Editing a minibinder against TsaE

The target is the tRNA threonylcarbamoyladenosine biosynthesis protein TsaE from Alcaligenaceae: MSSPALALATYHQFLADENATHALAQRLAQAVQPLESSVHLYLEGDLGAGKTAFTRAFLRALGVTGRIKSPSYALLENYKVSNFNLYHLDFYRFNDPEEWVEAGFRDILEEKAVVLIEWPEKAGGLLPCPDLSLHLEYQGEGRDLTITAYSNKGQTWLNTLNQSI

The starting binder has 74 residues: NELRRIVRLFLLAARNGDLEEARRALKAFKRYVIREMFKDTADDEESERRRELYKFIFDFFDDTLDEMEAEARQ

The two are predicted to dock like this:
């Protein structure tokens, strides 16, 4: 069993439709602090839970203007915006947690970048604790969103989001 | 050249029924893809063709491994 970090803060919101997911993603993107080091965001939830819709809106709000591509087969998508790099990773296709370590993924985690990781649970206990984890769960035709902060950076990010509400 | 070598190793493993070597080739392919995509910020036709190639190779490797694994169980 991996040793989960202690949650520092938790935020809950019901997302009635995709427009609500879009608005949340925009507000989270506006709350991103200038990078002194990497910022890690984990995306959890079942297939079709809205992770892709969130990701597209979030990347757009951070300044990505070209095509936003799924990393399902590329495993990694890399975007550059004026202030920092963005990495979008998808662990769905990894069967052995050490596969991504051997592939050099740790170097990506150490870059001054925003790193979005889908299916982090496929990484086993080798993935470091994120700044924020987003969990999307079906609730009727909408989604229950839970955002959990695991670091001081994550907590500051989440507090800024709450102030905007 | 590296990608071609990986594909050749997989094909040889598949012909020989060597499941572990086929799995090793798949792992090597994942490492190759990550390394290439870490460098890739382009948004052009060549970049799109590269992604399509990776999809084709993954689908082929996965399908072949599924068949090899099914055969090993019987």
């Amino acid at each position: 069993m991996s040793s989960p970090a202690l949650a520092l803060a938790t935020y809950h919101q019901f997302l009635a439709d995709e427009n609500a997911t879009h608005a949340l993603a925009q507000r989270l993107a506006q709350a991103v602090q200038p990078l002194e080091s990497s910022v890690h965001l984990y995306l959890e939830g079942d297939l079709g839970a809205g992770k892709t819709a969130f990701t597209r809106a979030f990347l757009r709000a951070l300044g990505v203007t070209g095509r936003i591509k799924s990393p399902s087969y590329a495993l990694l998508e890399n975007y550059k915006v004026s202030n920092f790099n963005l990495y979008h990773l998808d662990f769905y296709r990894f069967n052995d947690p050490e596969e991504w370590v051997e592939a050099g993924f740790r170097d990506i985690l150490e870059e001054k970048a925003v790193v979005l990781i889908e299916w982090p649970e496929k990484a086993g206990g080798l993935l470091p604790c994120p700044d924020l984890s987003l969990h999307l769960e079906y609730q009727g035709e909408g989604r229950d969103l839970t955002i959990t902060a695991y670091s001081n950076k994550g907590q500051t990010w989440l507090n800024t989001l709450n102030q905007s509400i | 050249n590296e990608l071609r070598r990986i594909v050749r190793l997989f094909l040889l493993a598949a012909r020989n029924g060597d499941l572990e070597e086929a799995r090793r080739a798949l792992k090597a392919f994942k490492r190759y893809v990550i390394r290439e995509m870490f460098k890739d910020t382009a948004d052009d036709e060549e970049s799109e063709r590269r992604r399509e190639l990776y999809k084709f190779i993954f689908d082929f490797f996965d399908d072949t491994l599924d068949e090899m694994e099914a055969e090993a169980r019987q």

The target site combines a largely hydrophobic patch (Tyr73, Ala74, Leu75, Leu76, Phe94) with basic residues (Arg67, Lys69, Arg93) and acidic ones (Asp96, Glu99, Glu102, Asp107). The binder meets it with helix 2, helix 3 and the loop between them. All structures and binding effects here are model predictions, not experimental findings. Each mutant is compared with the template, the best design so far, and every edited position belongs to the binder.

Should the binder carry Met37Ile, its predicted affinity falls sharply. Met37, in helix 2, rests against target Ala74 and Leu76, whereas the mutant has no reliable bound arrangement. Branched isoleucine may fit poorly where flexible methionine can adapt.

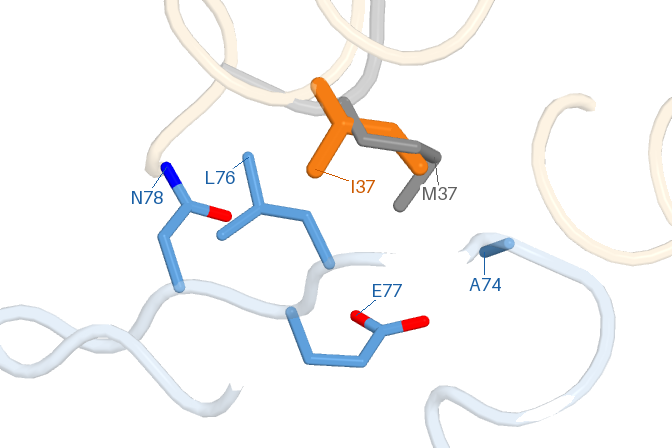
Met37Ile beside target Ala74 and Leu76, with the old side chain gray, the new one orange and target residues blue. In every panel, a dashed line is a polar contact in that particular model; only those that persist from model to model count as bonds in the text.

The next edit is Phe38Arg, and the mutant is predicted to bind about as tightly as the template, which stays. In helix 2, arginine keeps phenylalanine's contacts with target Leu76, Tyr87 and Ile108, reaches Asp107 and forms a salt bridge with Glu111. That gain may be offset as binder Arg31 loses its bridge to target Glu102 and binder Ile34 leaves target Ala103.

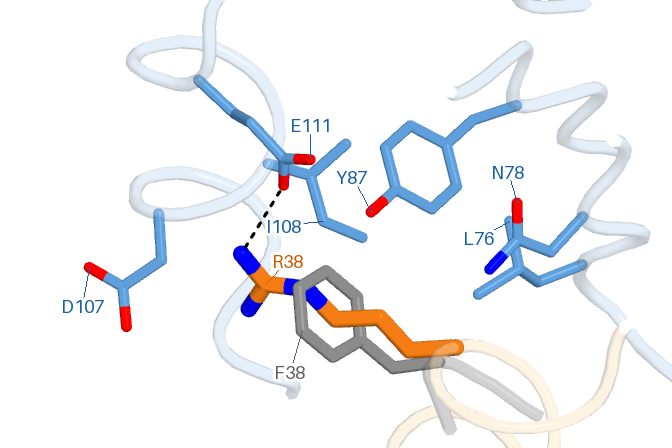
Phe38Arg with target Leu76, Tyr87, Ile108 and Glu111.

Following Val33Phe, the binder is expected to bind much more weakly. Val33, in helix 2, sits against target Ala74 and Leu75. The mutant cannot be docked with confidence, perhaps because the ring needs too much room.

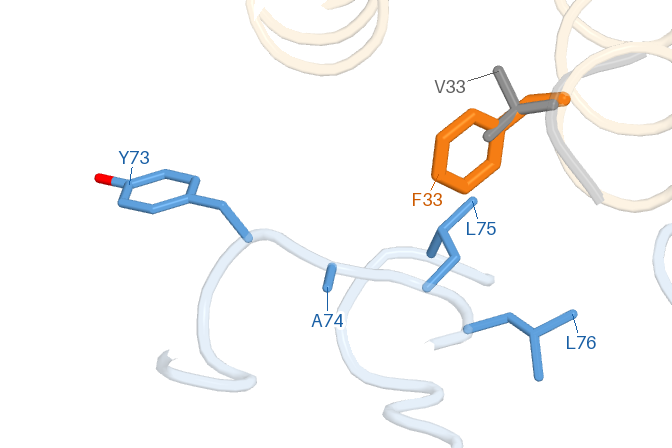
Val33Phe with target Ala74 and Leu75.

With Ile34Thr, computed affinity drops steeply. Ile34, one step along the helix, touches target Leu75, Phe94 and Ala103, while the mutant's placement is uncertain. Threonine's hydroxyl probably suits these nonpolar neighbors poorly.

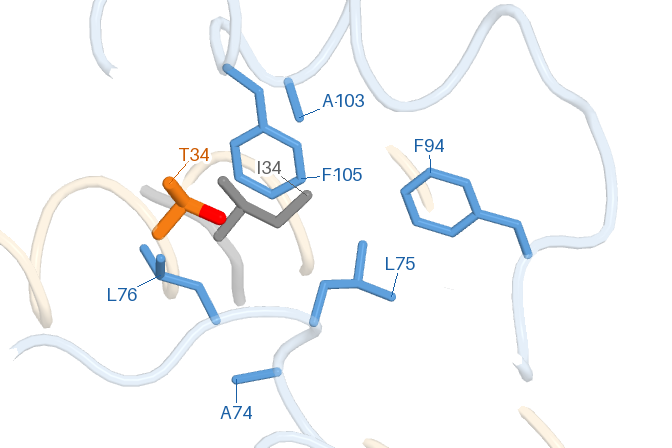
Ile34Thr with target Leu75, Phe94 and Ala103.

Ile34Val, Phe38Lys and Glu48Asp are evaluated together, and the result is a much tighter predicted binder, which becomes the template. Val34 stays nonpolar, keeping target Leu75 and Ala103 and exchanging Phe94 for Phe105. Lys38 gives up target Leu76, Tyr87 and Asn78 but keeps Ile108, adding a salt bridge to Asp107 and a hydrogen bond to the Gly104 backbone. Asp48, in helix 3, retains the bridge to target Arg67, which binder Asp43 now shares. Better charge pairing may contribute, but no single edit can take the credit.

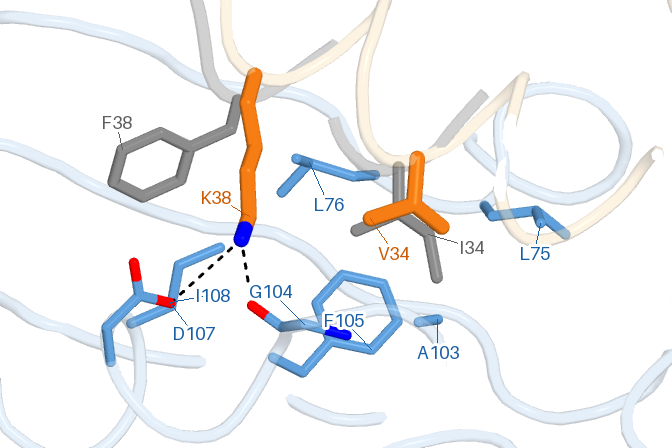
Phe38Lys and Ile34Val with target Leu75, Gly104, Phe105 and Asp107.

Following Lys55Ile, modelled binding is weaker. Both side chains lie against target Tyr73 from helix 3, so the contacts do not explain the loss.

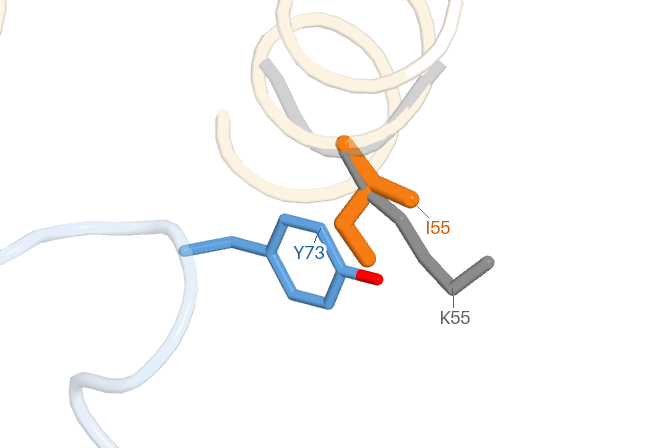
Lys55Ile with target Tyr73.

Should the binder carry Lys30Tyr, Val33Met and Val34Tyr, its predicted affinity falls a long way. In the template, helix 2's Lys30 lies across target Leu75 and Phe94, bridges to Glu99 and hydrogen-bonds to the Arg93 backbone, with both binder valines close by. The mutant has no dependable docking. Crowding and the lost charge are both plausible causes.

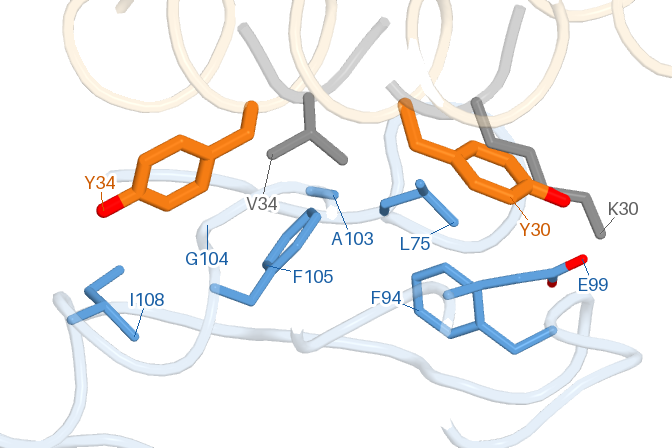
Val34Tyr and Lys30Tyr with target Leu75, Phe94, Glu99 and Phe105.

Next come Val33Leu, Asp43Gln and Lys55Asp, giving a far looser predicted binder than the template. Asp43, in the loop, pairs with target Arg67 and Lys69, and neutral glutamine cannot form salt bridges. The other edits alter side chains facing target Leu75 and Tyr73. With no trustworthy complex, the causes cannot be separated.

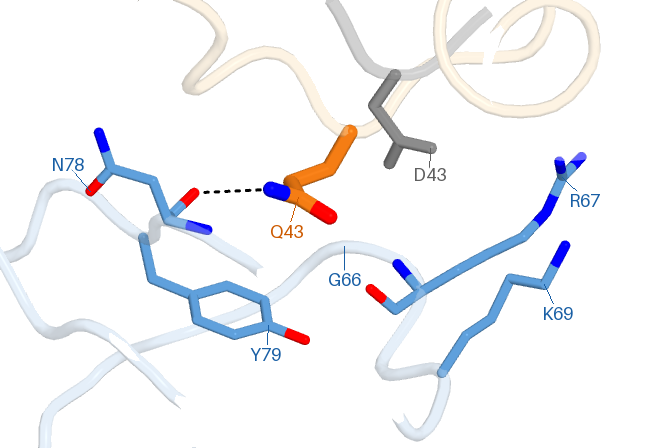
Asp43Gln with target Arg67 and Lys69.

Following Asp40Asn, the binder is predicted to bind more strongly, and this mutant becomes the template. Neither residue at this loop position makes lasting contact with the target. Removing a negative charge might help indirectly, but the contacts offer no explanation.

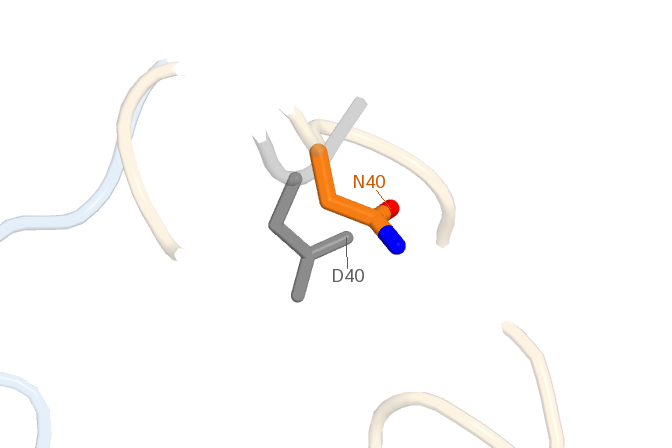
Asp40Asn, with no target residue near enough to draw.

With Lys27His, Arg31Asn and Phe58Val, expected affinity falls heavily. In the template, helix 2's Lys27 bridges to target Asp96 and Arg31 leans on target Glu102, while helix 3's Phe58 covers target Tyr73, Leu75 and Arg93. The mutant's position is unresolved. It sheds positive charge and an aromatic ring, and either could matter.

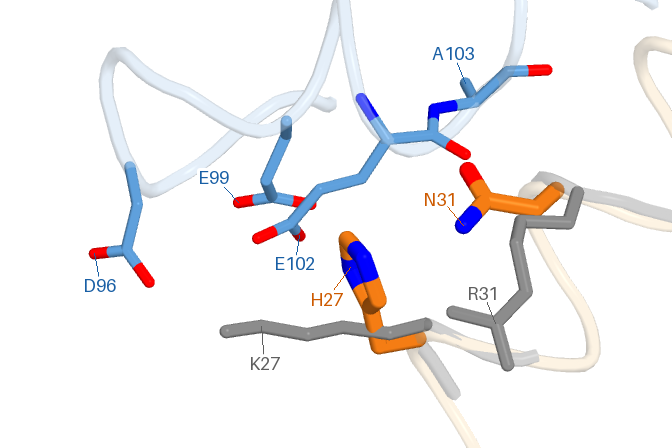
Lys27His and Arg31Asn, overlaid on the template's pose, with target Asp96, Glu99 and Glu102.

Lys27Val, Asp43Glu and Asp48Glu are assessed together, and the mutant is a much looser binder in the model. Val27 loses the bridge to target Asp96. Glu43, though still acidic, loses target Arg67 and Lys69 and only grazes Thr65, whereas Glu48 keeps both bridges. Binder Lys38 also leaves target Gly104 and Asp107. The lost charge pairs probably matter, though no edit is isolated.

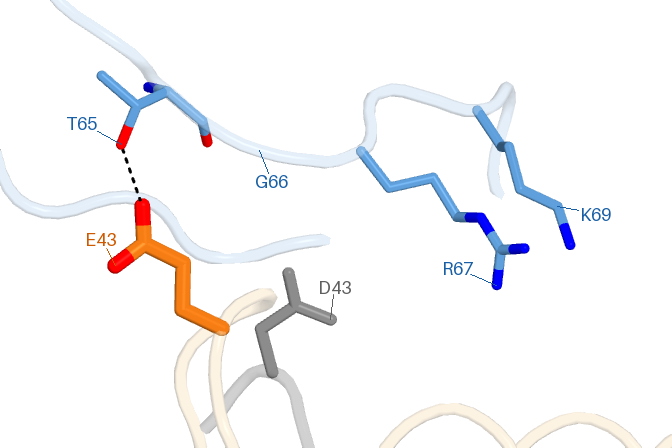
Asp43Glu with target Thr65, Arg67 and Lys69.

Following Asp59Asn, predicted binding is about as strong as before, and the template stays. In helix 3, Asp59 only brushes target Tyr73, while asparagine lies against it and forms a hydrogen bond. An added bond need not help, since polar groups give up water to make it.

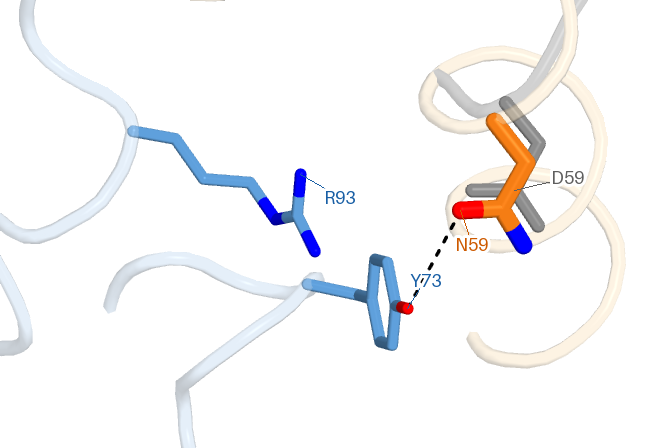
Asp59Asn with target Tyr73 and Arg93.

Should the binder carry Tyr54Phe, its computed affinity rises, and the edit is carried forward. This helix 3 ring makes only glancing contact with target Tyr73, with or without its hydroxyl, so direct contacts leave the gain unexplained.

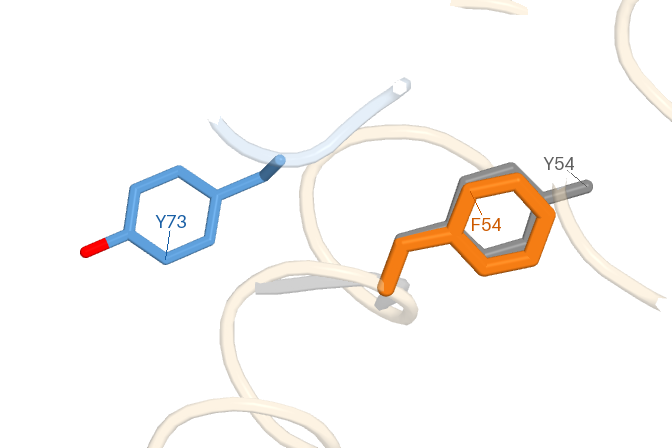
Tyr54Phe with target Tyr73.

The edit under evaluation is Phe58Leu, and it yields a far looser predicted binder. Leucine still touches target Tyr73 and Arg93 but misses Leu75. Binder Lys38 also shifts from target Gly104 and Asp107 toward Asn78 and Glu111. The broad ring seems needed to span the patch and seat the binder.

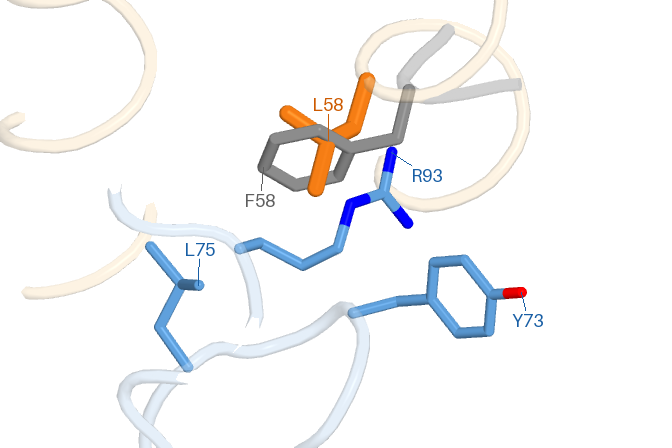
Phe58Leu with target Tyr73, Leu75 and Arg93.

Following Lys38Asn, modelled binding is much weaker. Asparagine touches only target Leu76, losing Gly104, Asp107 and Ile108. Phenylalanine, arginine and lysine all reach target Ile108 from here, which suggests that asparagine is too short.

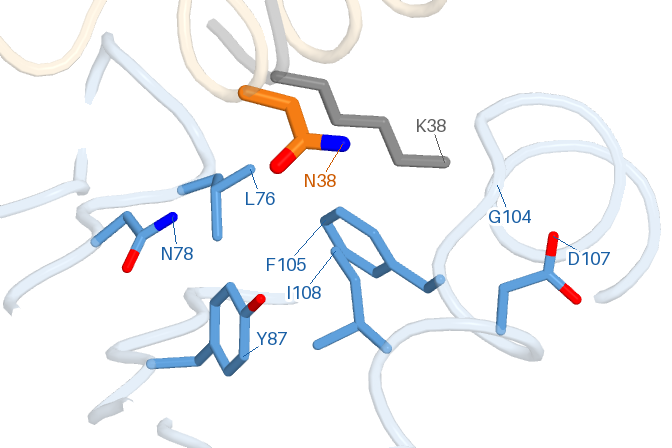
Lys38Asn with target Leu76, Gly104, Asp107 and Ile108.

With Arg31Lys, predicted affinity holds steady, and the template is unchanged. The contact moves from target Glu102 to Ala103, suggesting that either long, basic side chain serves.

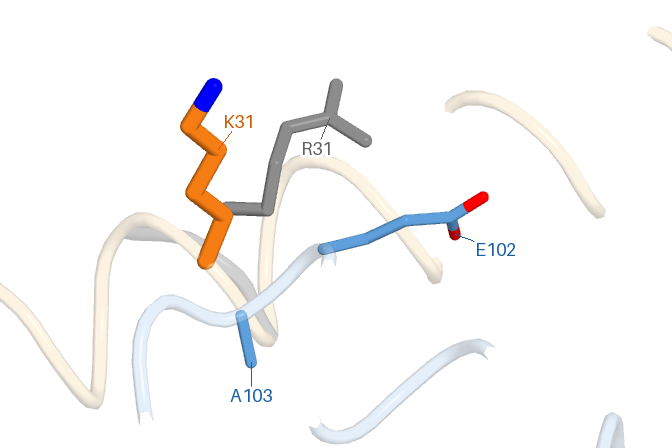
Arg31Lys with target Glu102 and Ala103.

Arg31Lys, Phe58Leu and Asp59Asn are evaluated together, and the mutant is expected to bind far more loosely than the template. Lys31 again moves to target Ala103, and Leu58 again misses target Leu75. Asn59 lacks the hydrogen bond to target Tyr73 that Asp59 makes in this template. Phe58Leu is the likeliest cause, since it does similar harm alone while the other edits were each about neutral.

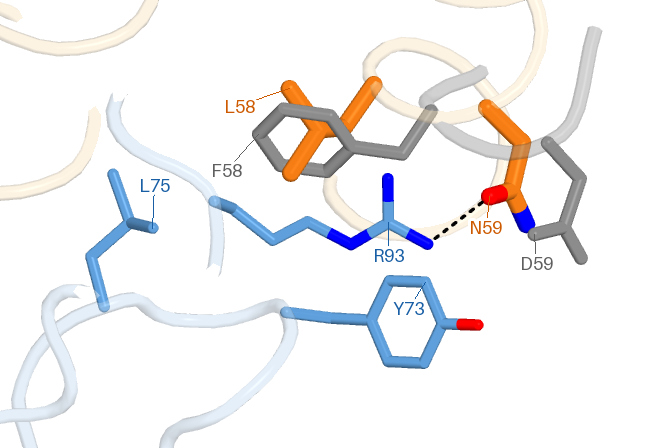
Phe58Leu and Asp59Asn with target Tyr73, Leu75 and Arg93.

The best design overall carries Ile34Val, Phe38Lys, Asp40Asn, Glu48Asp and Tyr54Phe. It has a confidently modelled interface and is predicted to bind much more tightly than the starting binder: NELRRIVRLFLLAARNGDLEEARRALKAFKRYVVREMKKNTADDEESDRRRELFKFIFDFFDDTLDEMEAEARQ

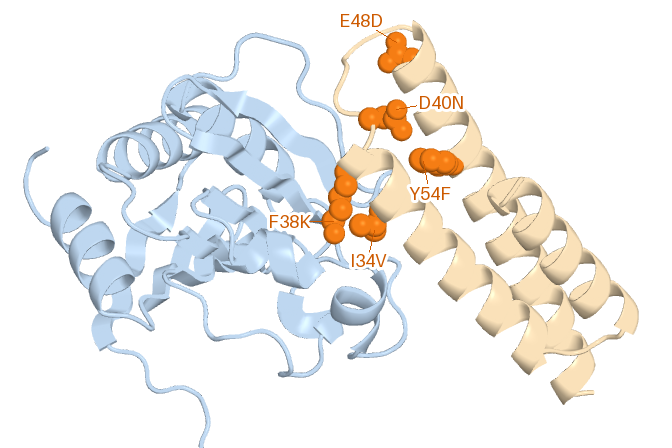
The final complex, with the target pale blue, the binder pale orange and side chains that differ from the start as orange spheres.

For this target, the predictions favor a closely fitted nonpolar center around its Ala74, Leu75 and Leu76. The binder supplies this with a small valine at 33, valine or isoleucine at 34, flexible methionine at 37 and an aromatic ring at 58. Position 38 needs reach, and the best design uses lysine there to meet target Asp107 and Ile108.

Around that center, the favored designs match charges: binder Lys27 and Lys30 face target Asp96 and Glu99, binder Asp43 and Asp48 face target Arg67 and Lys69, and binder Arg51 and Asp62 pair with target Glu77 and Arg93. Evidence for individual pairs is weaker, because these residues were edited only in groups or not at all. Binder Asn40 and Phe54 are favored despite little or no target contact. The predictions argue against bulk at binder position 33, a polar side chain at 34, isoleucine at 37 or 55, and shorter replacements at 38 or 58.